# Editing a nanobody against a Crocinitomix DUF1987 protein

The site on this target, a DUF1987 domain-containing protein from Crocinitomix, posed a mixed chemical problem. Acidic side chains and polar backbone groups lay close to hydrophobic residues, across a strand, a helix and nearby loops. A binder covering such a surface has to bury the nonpolar groups while leaving the polar ones with either water or a hydrogen-bond partner.

Target sequence: MDVITEGSKRTPKIRADFDDGIIEISGISLPENAYDYFLPLHELLDNYITNPRERTTLNFKMEYLNTGSALSVRNLILKLNNKLPKGTLDVNWFYELDDIDILETGQELASLFDNCTFQYIEVDEF

Starting nanobody (VHH): QVQLQESGGGLVQAGGSLRLSCAASGSTSPFNYMGWYRQAPGKQREFVAISLSKSDVYAGSVKGRFTISRDNAKNTVYLQMNSLEPEDTAVYYCNVNDSGTIYWGQGTQVTVSA

A model of the two together, with the target as the first chain:
Amino acid sequence: MDVITEGSKRTPKIRADFDDGIIEISGISLPENAYDYFLPLHELLDNYITNPRERTTLNFKMEYLNTGSALSVRNLILKLNNKLPKGTLDVNWFYELDDIDILETGQELASLFDNCTFQYIEVDEF
Amino acid sequence: QVQLQESGGGLVQAGGSLRLSCAASGSTSPFNYMGWYRQAPGKQREFVAISLSKSDVYAGSVKGRFTISRDNAKNTVYLQMNSLEPEDTAVYYCNVNDSGTIYWGQGTQVTVSA
């Protein structure tokens, strides 16, 4: 996978394999400006959606999200939900055992989209 | 602090070629994301090419004509521009993504005459 943004202990790592249609965002998201932080991924996705793979998989392995990051995550999913061919987007929302806040955030996000398969995947720890 | 310096711009006739270079300083490790963008007068800055750790991504308008490459030992990214057209006239900027902070160069002018 290519690394688009390396991340830090307070900002998520962003990786993608555009040949396989896989995008992965992981870690703690507390950037000062979440819009700017995700902008390089948005630009690469604008290019990807002009010739997408048969299936596109978006993996979220978030340990924590602030409010601005949750909005940015919503906008990432919305872009793909609205622009990809019907039935070709999978969203995998990973959460640690007993992390009710992350799970609930995923459930709230999933209620907004009608053109993706949204799954919740429990892990013991990240 | 990351600093970027572009070079290689100039005036060329349509059908010609130019090679742009962008040297990055102020980082102790190679960047995973180095890119070229351009801005023509009266237009928004637009994506040209991005070199990632394993792959390169091109805008449709330059694919097949432009080639991005890099030398990680020198922290330098290149843009080989062939079969240039007047529509390629713009200020060309390089950038890098350093853990979510985007650093931009000052730009280099490319002018393609008919």
């Amino acid at each position: 996978m290519d690394v688009i943004t390396e991340g830090s202990k307070r900002t998520p790592k962003i990786r993608a394999d555009f040949d396989d249609g896989i995008i992965e965002i992981s870690g703690i998201s507390l950037p000062e400006n979440a819009y700017d932080y995700f902008l390089p991924l948005h630009e690469l996705l604008d290019n990807y959606i002009t010739n997408p793979r048969e299936r596109t998989t978006l993996n979220f392995k978030m340990e924590y999200l602030n409010t601005g990051s949750a909005l940015s995550v919503r906008n990432l999913i919305l872009k793909l939900n609205n622009k990809l061919p019907k039935g070709t987007l999978d969203v995998n929302w990973f959460y640690e055992l007993d992390d009710i806040d992350i799970l609930e955030t995923g459930q709230e996000l999933a209620s907004l989209f009608d053109n993706c398969t949204f799954q919740y995947i429990e892990v013991d720890e990240f | 602090q990351v600093q970027l310096q572009e070079s290689g711009g100039g005036l060329v006739q349509a059908g010609g070629s130019l090679r742009l270079s962008c040297a990055a300083s102020g980082s102790t490790s190679p960047f995973n994301y180095m890119g070229w963008y351009r801005q023509a007068p009266g237009k928004q800055r637009e994506f040209v090419a991005i070199s990632l750790s394993k792959s390169d991504v091109y805008a449709g308008s330059v694919k097949g004509r432009f080639t991005i490459s890099r030398d990680n030992a020198k922290n330098t990214v290149y843009l080989q521009m062939n079969s240039l057209e007047p529509e390629d006239t713009a200020v060309y900027y390089c950038n890098v993504n350093d853990s979510g902070t985007i650093y931009w160069g000052q730009g280099t002018q490319v002018t393609v005459s008919a």

All structures and binding outcomes described here were computed, and none was measured. Numbering runs sequentially along each chain and does not follow an antibody scheme. Residues belong to the binder unless identified as the target's. Each step was made on the baseline, the best design up to that point, and compared with it.

## Step 1: S53→D

With S53→D in CDR2, predicted affinity fell sharply. S53 had hydrogen-bonded to target D2 through both backbone and side chain. Aspartate lost these bonds and placed a negative charge beside that carboxylate, so repulsion probably added to the cost.

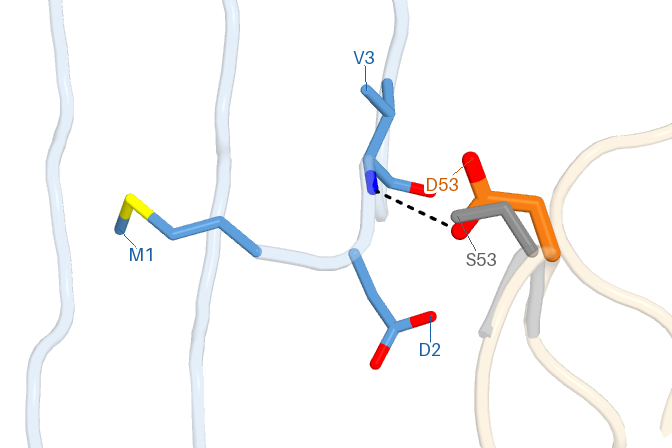
S53→D is shown with the old side chain in gray, the new one in orange, and target M1, D2 and V3 in blue. Only one of the repeated predictions is pictured each time, with dashes for its possible hydrogen bonds; the text goes by what most predictions agree on, which may be fewer bonds.

## Step 2: Y58→T

Y58→T in CDR2 underperformed by a wide margin in silico. Both side chains only grazed target N47, and L52 gained packing against target L44. These contacts did not explain the loss.

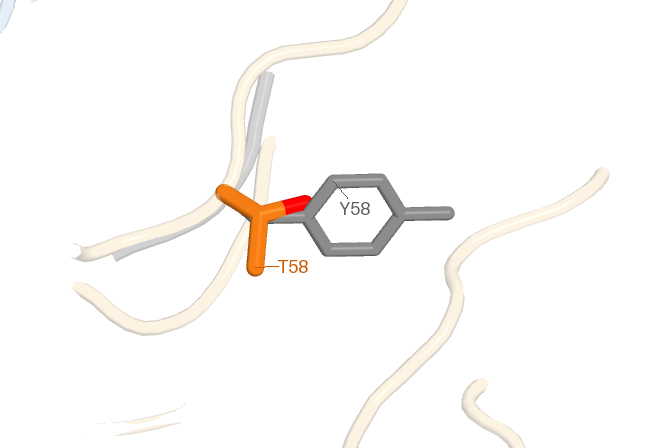
Y58→T is shown with no target residue near enough to draw.

## Step 3: V57→L

The modelled interaction got weaker with V57→L in CDR2. Valine had rested against L44 in the target helix, whereas leucine reached target F18, and L52 picked up target I4. The new hydrophobic contacts apparently did not make up for leaving target L44.

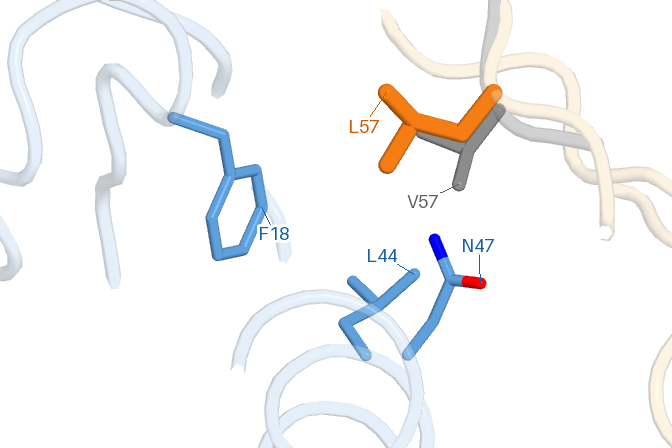
V57→L appears beside target F18, L44 and N47.

## Step 4: V57→L, N97→S and G100→S

Combining V57→L with the CDR3 edits N97→S and G100→S was expected to reduce affinity greatly. In the baseline, V57 had covered target L44, N97 had hydrogen-bonded to target T5 and the backbone of target I4, and G100 had skimmed target T5 and Y37. The variant could not be placed reliably. Serine may have been too short to replace N97's bonds, but no single edit could be blamed.

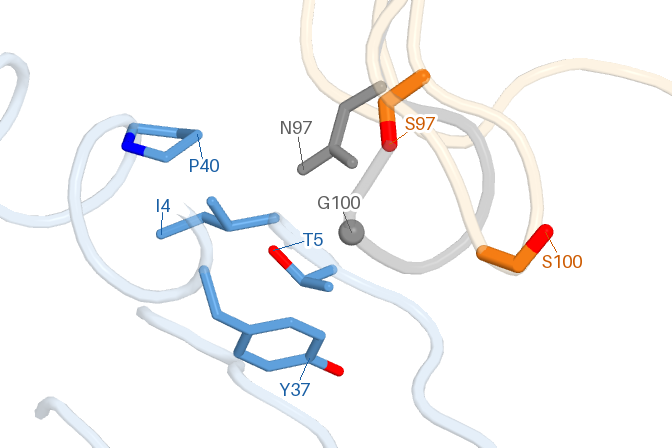
G100→S and N97→S are laid onto the earlier pose, near target I4, T5, Y37 and P40.

## Step 5: G100→R

G100→R in CDR3 made the modelled interaction much weaker. Glycine had made only glancing contact with target T5 and Y37, and the arginine variant had no dependable pose. A long, charged side chain may have crowded this spot or disturbed the loop.

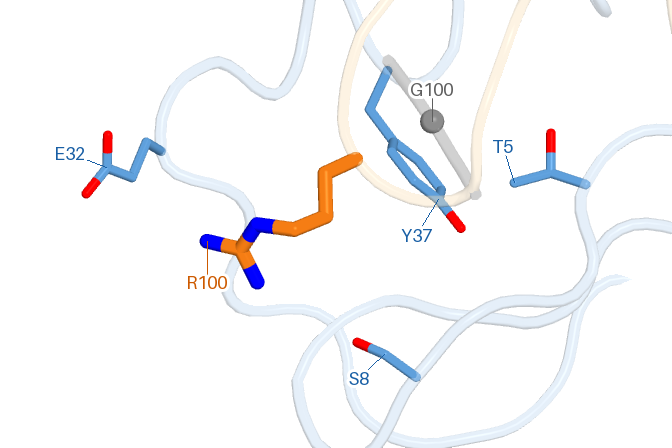
G100→R is drawn with target T5, S8, E32 and Y37.

## Step 6: I50→L, L52→F and Y58→R

Three CDR2 edits, I50→L, L52→F and Y58→R, together lowered predicted affinity steeply. I50 had packed against target L44 and L52 against target D2, while Y58 had brushed target N47. No trustworthy arrangement emerged for the variant, leaving the cause unresolved.

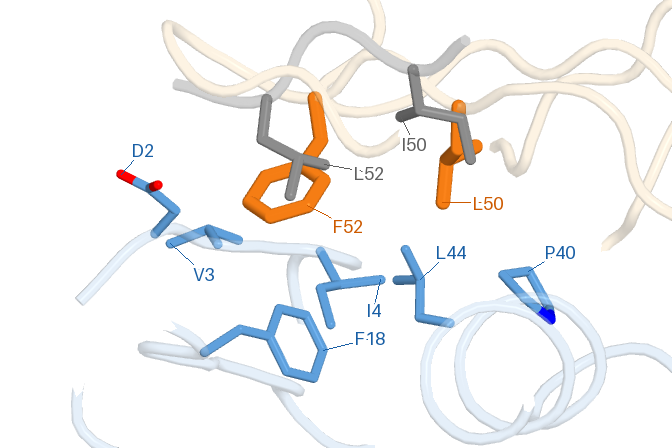
L52→F and I50→L are shown among target D2, I4, F18, P40 and L44.

## Step 7: K54→R

K54→R in CDR2 strongly underperformed in silico. K54 had bonded to target D2 through its backbone, and the variant's placement was uncertain. Arginine retains both that backbone and the positive charge, so the old contact offered no clear explanation.

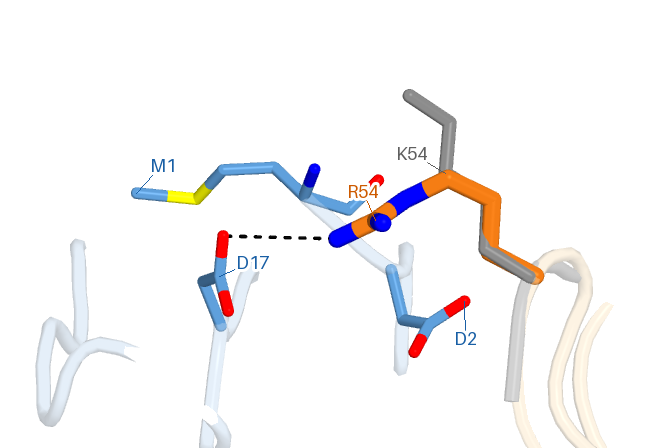
K54→R appears with target M1, D2 and D17.

## Step 8: N97→K

Predicted affinity fell far below the baseline with N97→K in CDR3. Asparagine had bonded to target T5 and the backbone of target I4, while the lysine variant gave no reliable pose. A compact amide both donates and accepts hydrogen bonds, and the longer lysine side chain, which only donates, plausibly fitted this strand poorly.

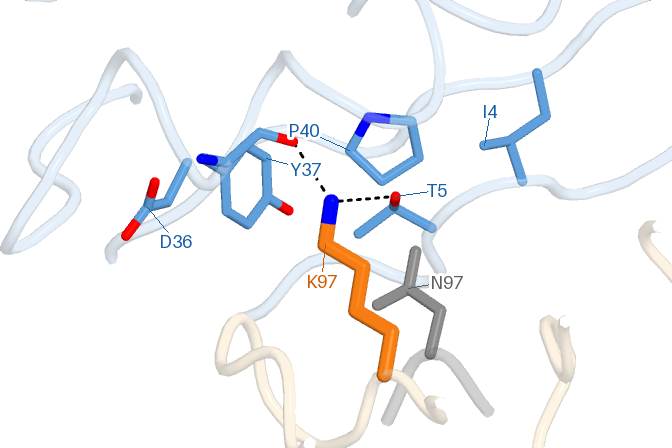
N97→K is drawn near target I4, T5, D36, Y37 and P40.

## Step 9: N32→D, S53→D and I102→V

The combination of N32→D in CDR1, S53→D in CDR2 and I102→V in CDR3 outperformed the baseline in silico, and all three edits were carried forward. N32 had packed against target V3 and bonded to target E6. In a shifted pose, D32 lay against target T5 and E6 and hydrogen-bonded to the latter's backbone. D53 gave up serine's bonds and only grazed target D2, while position 102 moved from target P40 to D36.

Binder Y37 lost its hydrogen bond to target E43 but gained packing with target L39, and framework F47 moved from target N47 to E43. L52 replaced I50 against target L44. The shift may have eased the repulsion inferred in step 1, although the gain could not be divided among the edits.

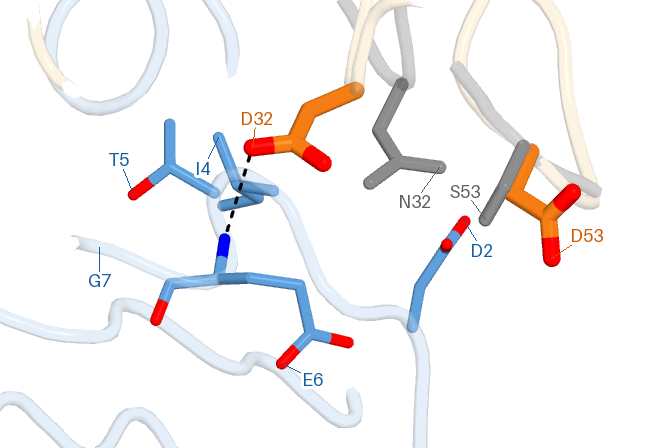
N32→D and S53→D are shown near target D2, I4, T5, E6 and G7, with the old binder laid onto the new pose.

## Step 10: I50→L, S55→N and N97→T

I50→L and S55→N in CDR2, with N97→T in CDR3, were expected to reduce affinity. Faint contacts became firmer packing for L50, against target P40 and L44, and for T97, against target Y37. However, N55 lost serine's hydrogen bond to target D2, and L52 stopped packing there. The losses at the strand may have outweighed the gains at the helix.

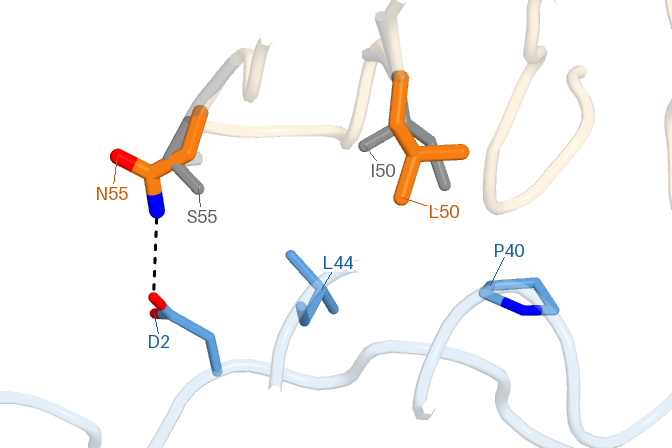
I50→L and S55→N appear with target D2, P40 and L44.

## Step 11: S55→I

The modelled interaction became far weaker with S55→I in CDR2. Serine's hydroxyl had bonded to target D2, but isoleucine found no lasting contact. L52 again left target D2, although I50 gained packing with target P40. Together with step 10, this suggested that a small hydrogen-bond donor suited position 55.

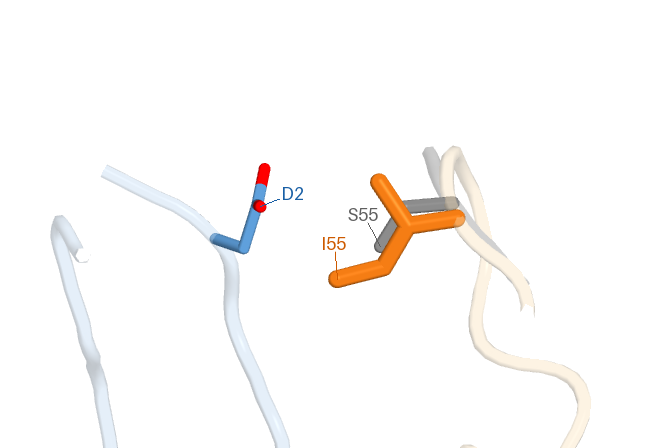
S55→I is shown beside target D2.

## Step 12: I50→A, D53→E and S99→N

With I50→A and D53→E in CDR2 and S99→N in CDR3, predicted affinity dropped heavily. The pose shifted, and A50 kept only a light touch on target L44, losing that on target P40. E53 made a backbone hydrogen bond to target D2, and position 99 went from skimming target S8 to bonding with the backbone of target G7. N97 also bonded to the backbone of target I4.

Meanwhile, D32 lost its packing against target T5 and E6, as did L52 against target L44. The added hydrogen bonds apparently could not compensate.

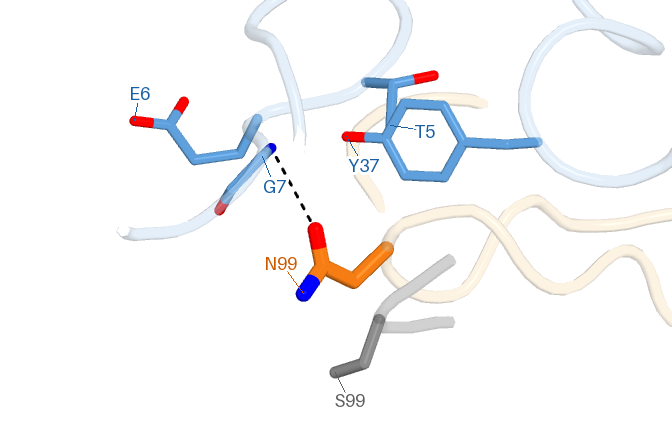
S99→N is drawn near target T5, E6, G7 and Y37, with the old binder laid onto the new pose.

## Step 13: V57→W

V57→W in CDR2 made the modelled interaction stronger and joined the baseline. Valine had lain against target L44 and N47, whereas tryptophan spanned target F18 and L44. I50 gained packing with target P40, and L52 left target L44. The broad indole probably helped by covering both hydrophobic residues at once, where leucine, in the earlier pose, had exchanged one for the other.

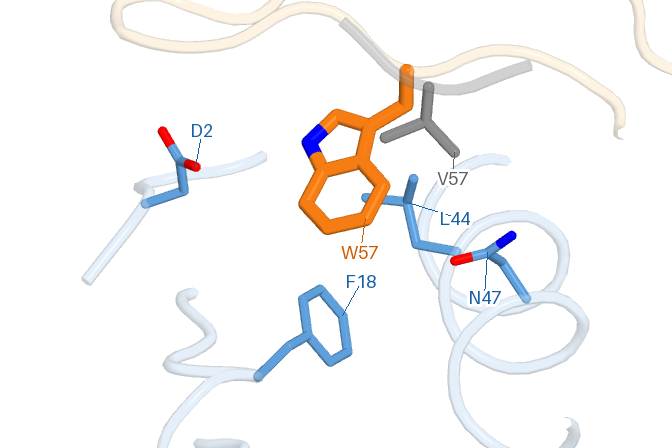
V57→W appears among target D2, F18, L44 and N47.

## Step 14: D32→N

The CDR1 reversion D32→N underperformed severely in silico. Aspartate had packed against target T5 and E6, bonding to the former and to the backbone of the latter. Asparagine kept only the packing with target E6, while N97 gained packing with target T5. This isolated one edit from step 9 and suggested that, in this pose, the carboxylate was a better hydrogen-bond acceptor than the amide, despite the acidic neighbourhood.

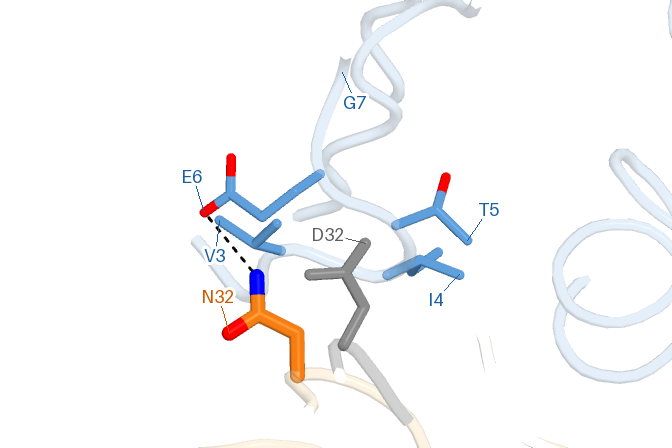
D32→N is shown along target V3, I4, T5, E6 and G7.

## Step 15: Y58→D

Y58→D in CDR2 left predicted affinity essentially unchanged and was not kept. Tyrosine had brushed target N47, and aspartate made no persistent contact. The ring therefore seemed dispensable here, which left the large loss with threonine unexplained.

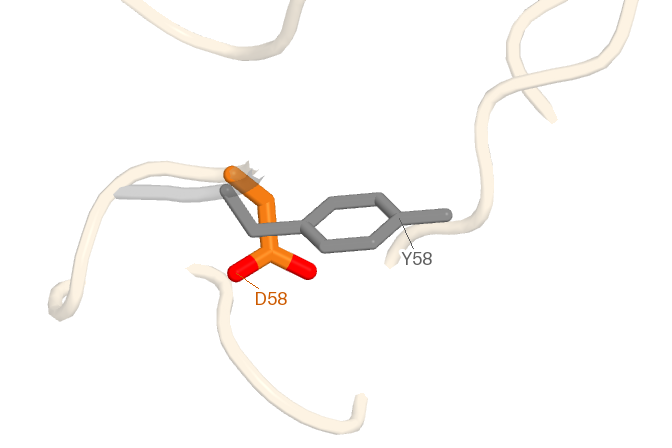
Y58→D is shown with no target residue within drawing range.

## Step 16: I50→W

I50→W in CDR2 was expected to reduce affinity substantially. Isoleucine had sat against P40 of the target helix, and the variant could not be positioned with confidence. The indole may have been too bulky for that space.

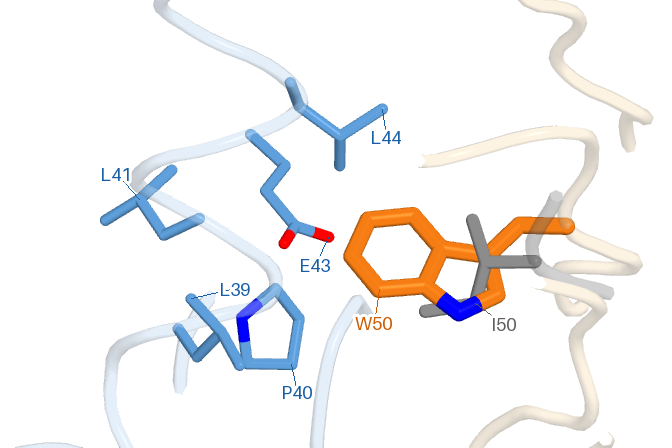
I50→W is drawn with target L39, P40, L41, E43 and L44.

## Step 17: G100→S

Predicted affinity rose with G100→S in CDR3, and the edit was kept. Like glycine, serine only skimmed target S8, T11 and Y37. Its neighbour S99, however, gained packing against target G7 and backbone hydrogen bonds to target T11 and Y37. A small side chain may have steadied the loop without arginine's bulk. The same edit had been part of the loss in step 4, but alongside two others and on a different baseline.

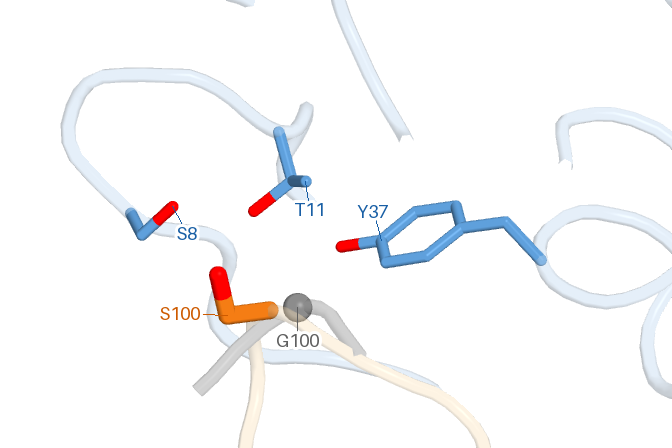
G100→S appears near target S8, T11 and Y37.

## The final design

The best design carried N32→D, S53→D, V57→W, G100→S and I102→V. It far outperformed the starting nanobody in silico, and its interface was predicted with confidence.

Final sequence: QVQLQESGGGLVQAGGSLRLSCAASGSTSPFDYMGWYRQAPGKQREFVAISLDKSDWYAGSVKGRFTISRDNAKNTVYLQMNSLEPEDTAVYYCNVNDSSTVYWGQGTQVTVSA

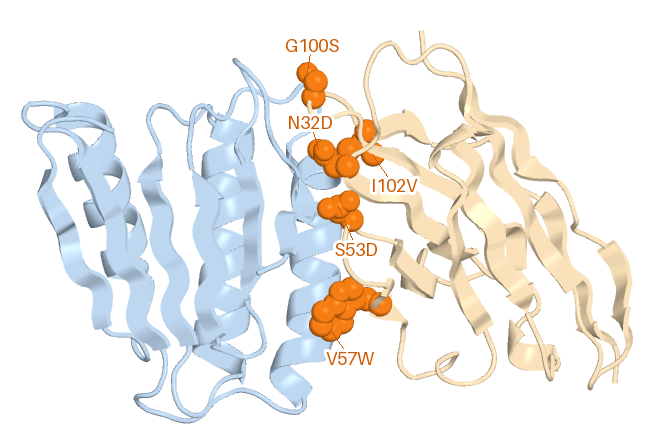
The whole final complex is shown with the target in pale blue, the binder in pale orange and the side chains that differ from the start as orange spheres.

## What this target wants from a binder

Along the target's N-terminal strand and loop, the predictions favored short polar side chains: aspartate at 32 against target T5 and E6, and serine at 55 bonding to target D2. L52 packed alongside, against target D2 and I4. In CDR3 they favored serine at 100, with the S99 backbone bonding to target T11 and Y37.

Toward the helix, they favored a large aromatic at 57 bridging target F18 and L44. Other aromatics, never edited, extended the modelled interface: Y33 on target I4 and P40, and the binder's framework Y37, F47 and W104 along target D36, L39 and E43. V102 also met target D36.

The predictions disfavored tryptophan at 50, long basic side chains at 97 or 100, and loss of the hydroxyl at 55 or the carboxylate at 32. Arginine at 54 and threonine at 58 were also costly, for unclear reasons. An acid at 53 was disfavored when held close to target D2, and was retained only with other edits in a shifted pose.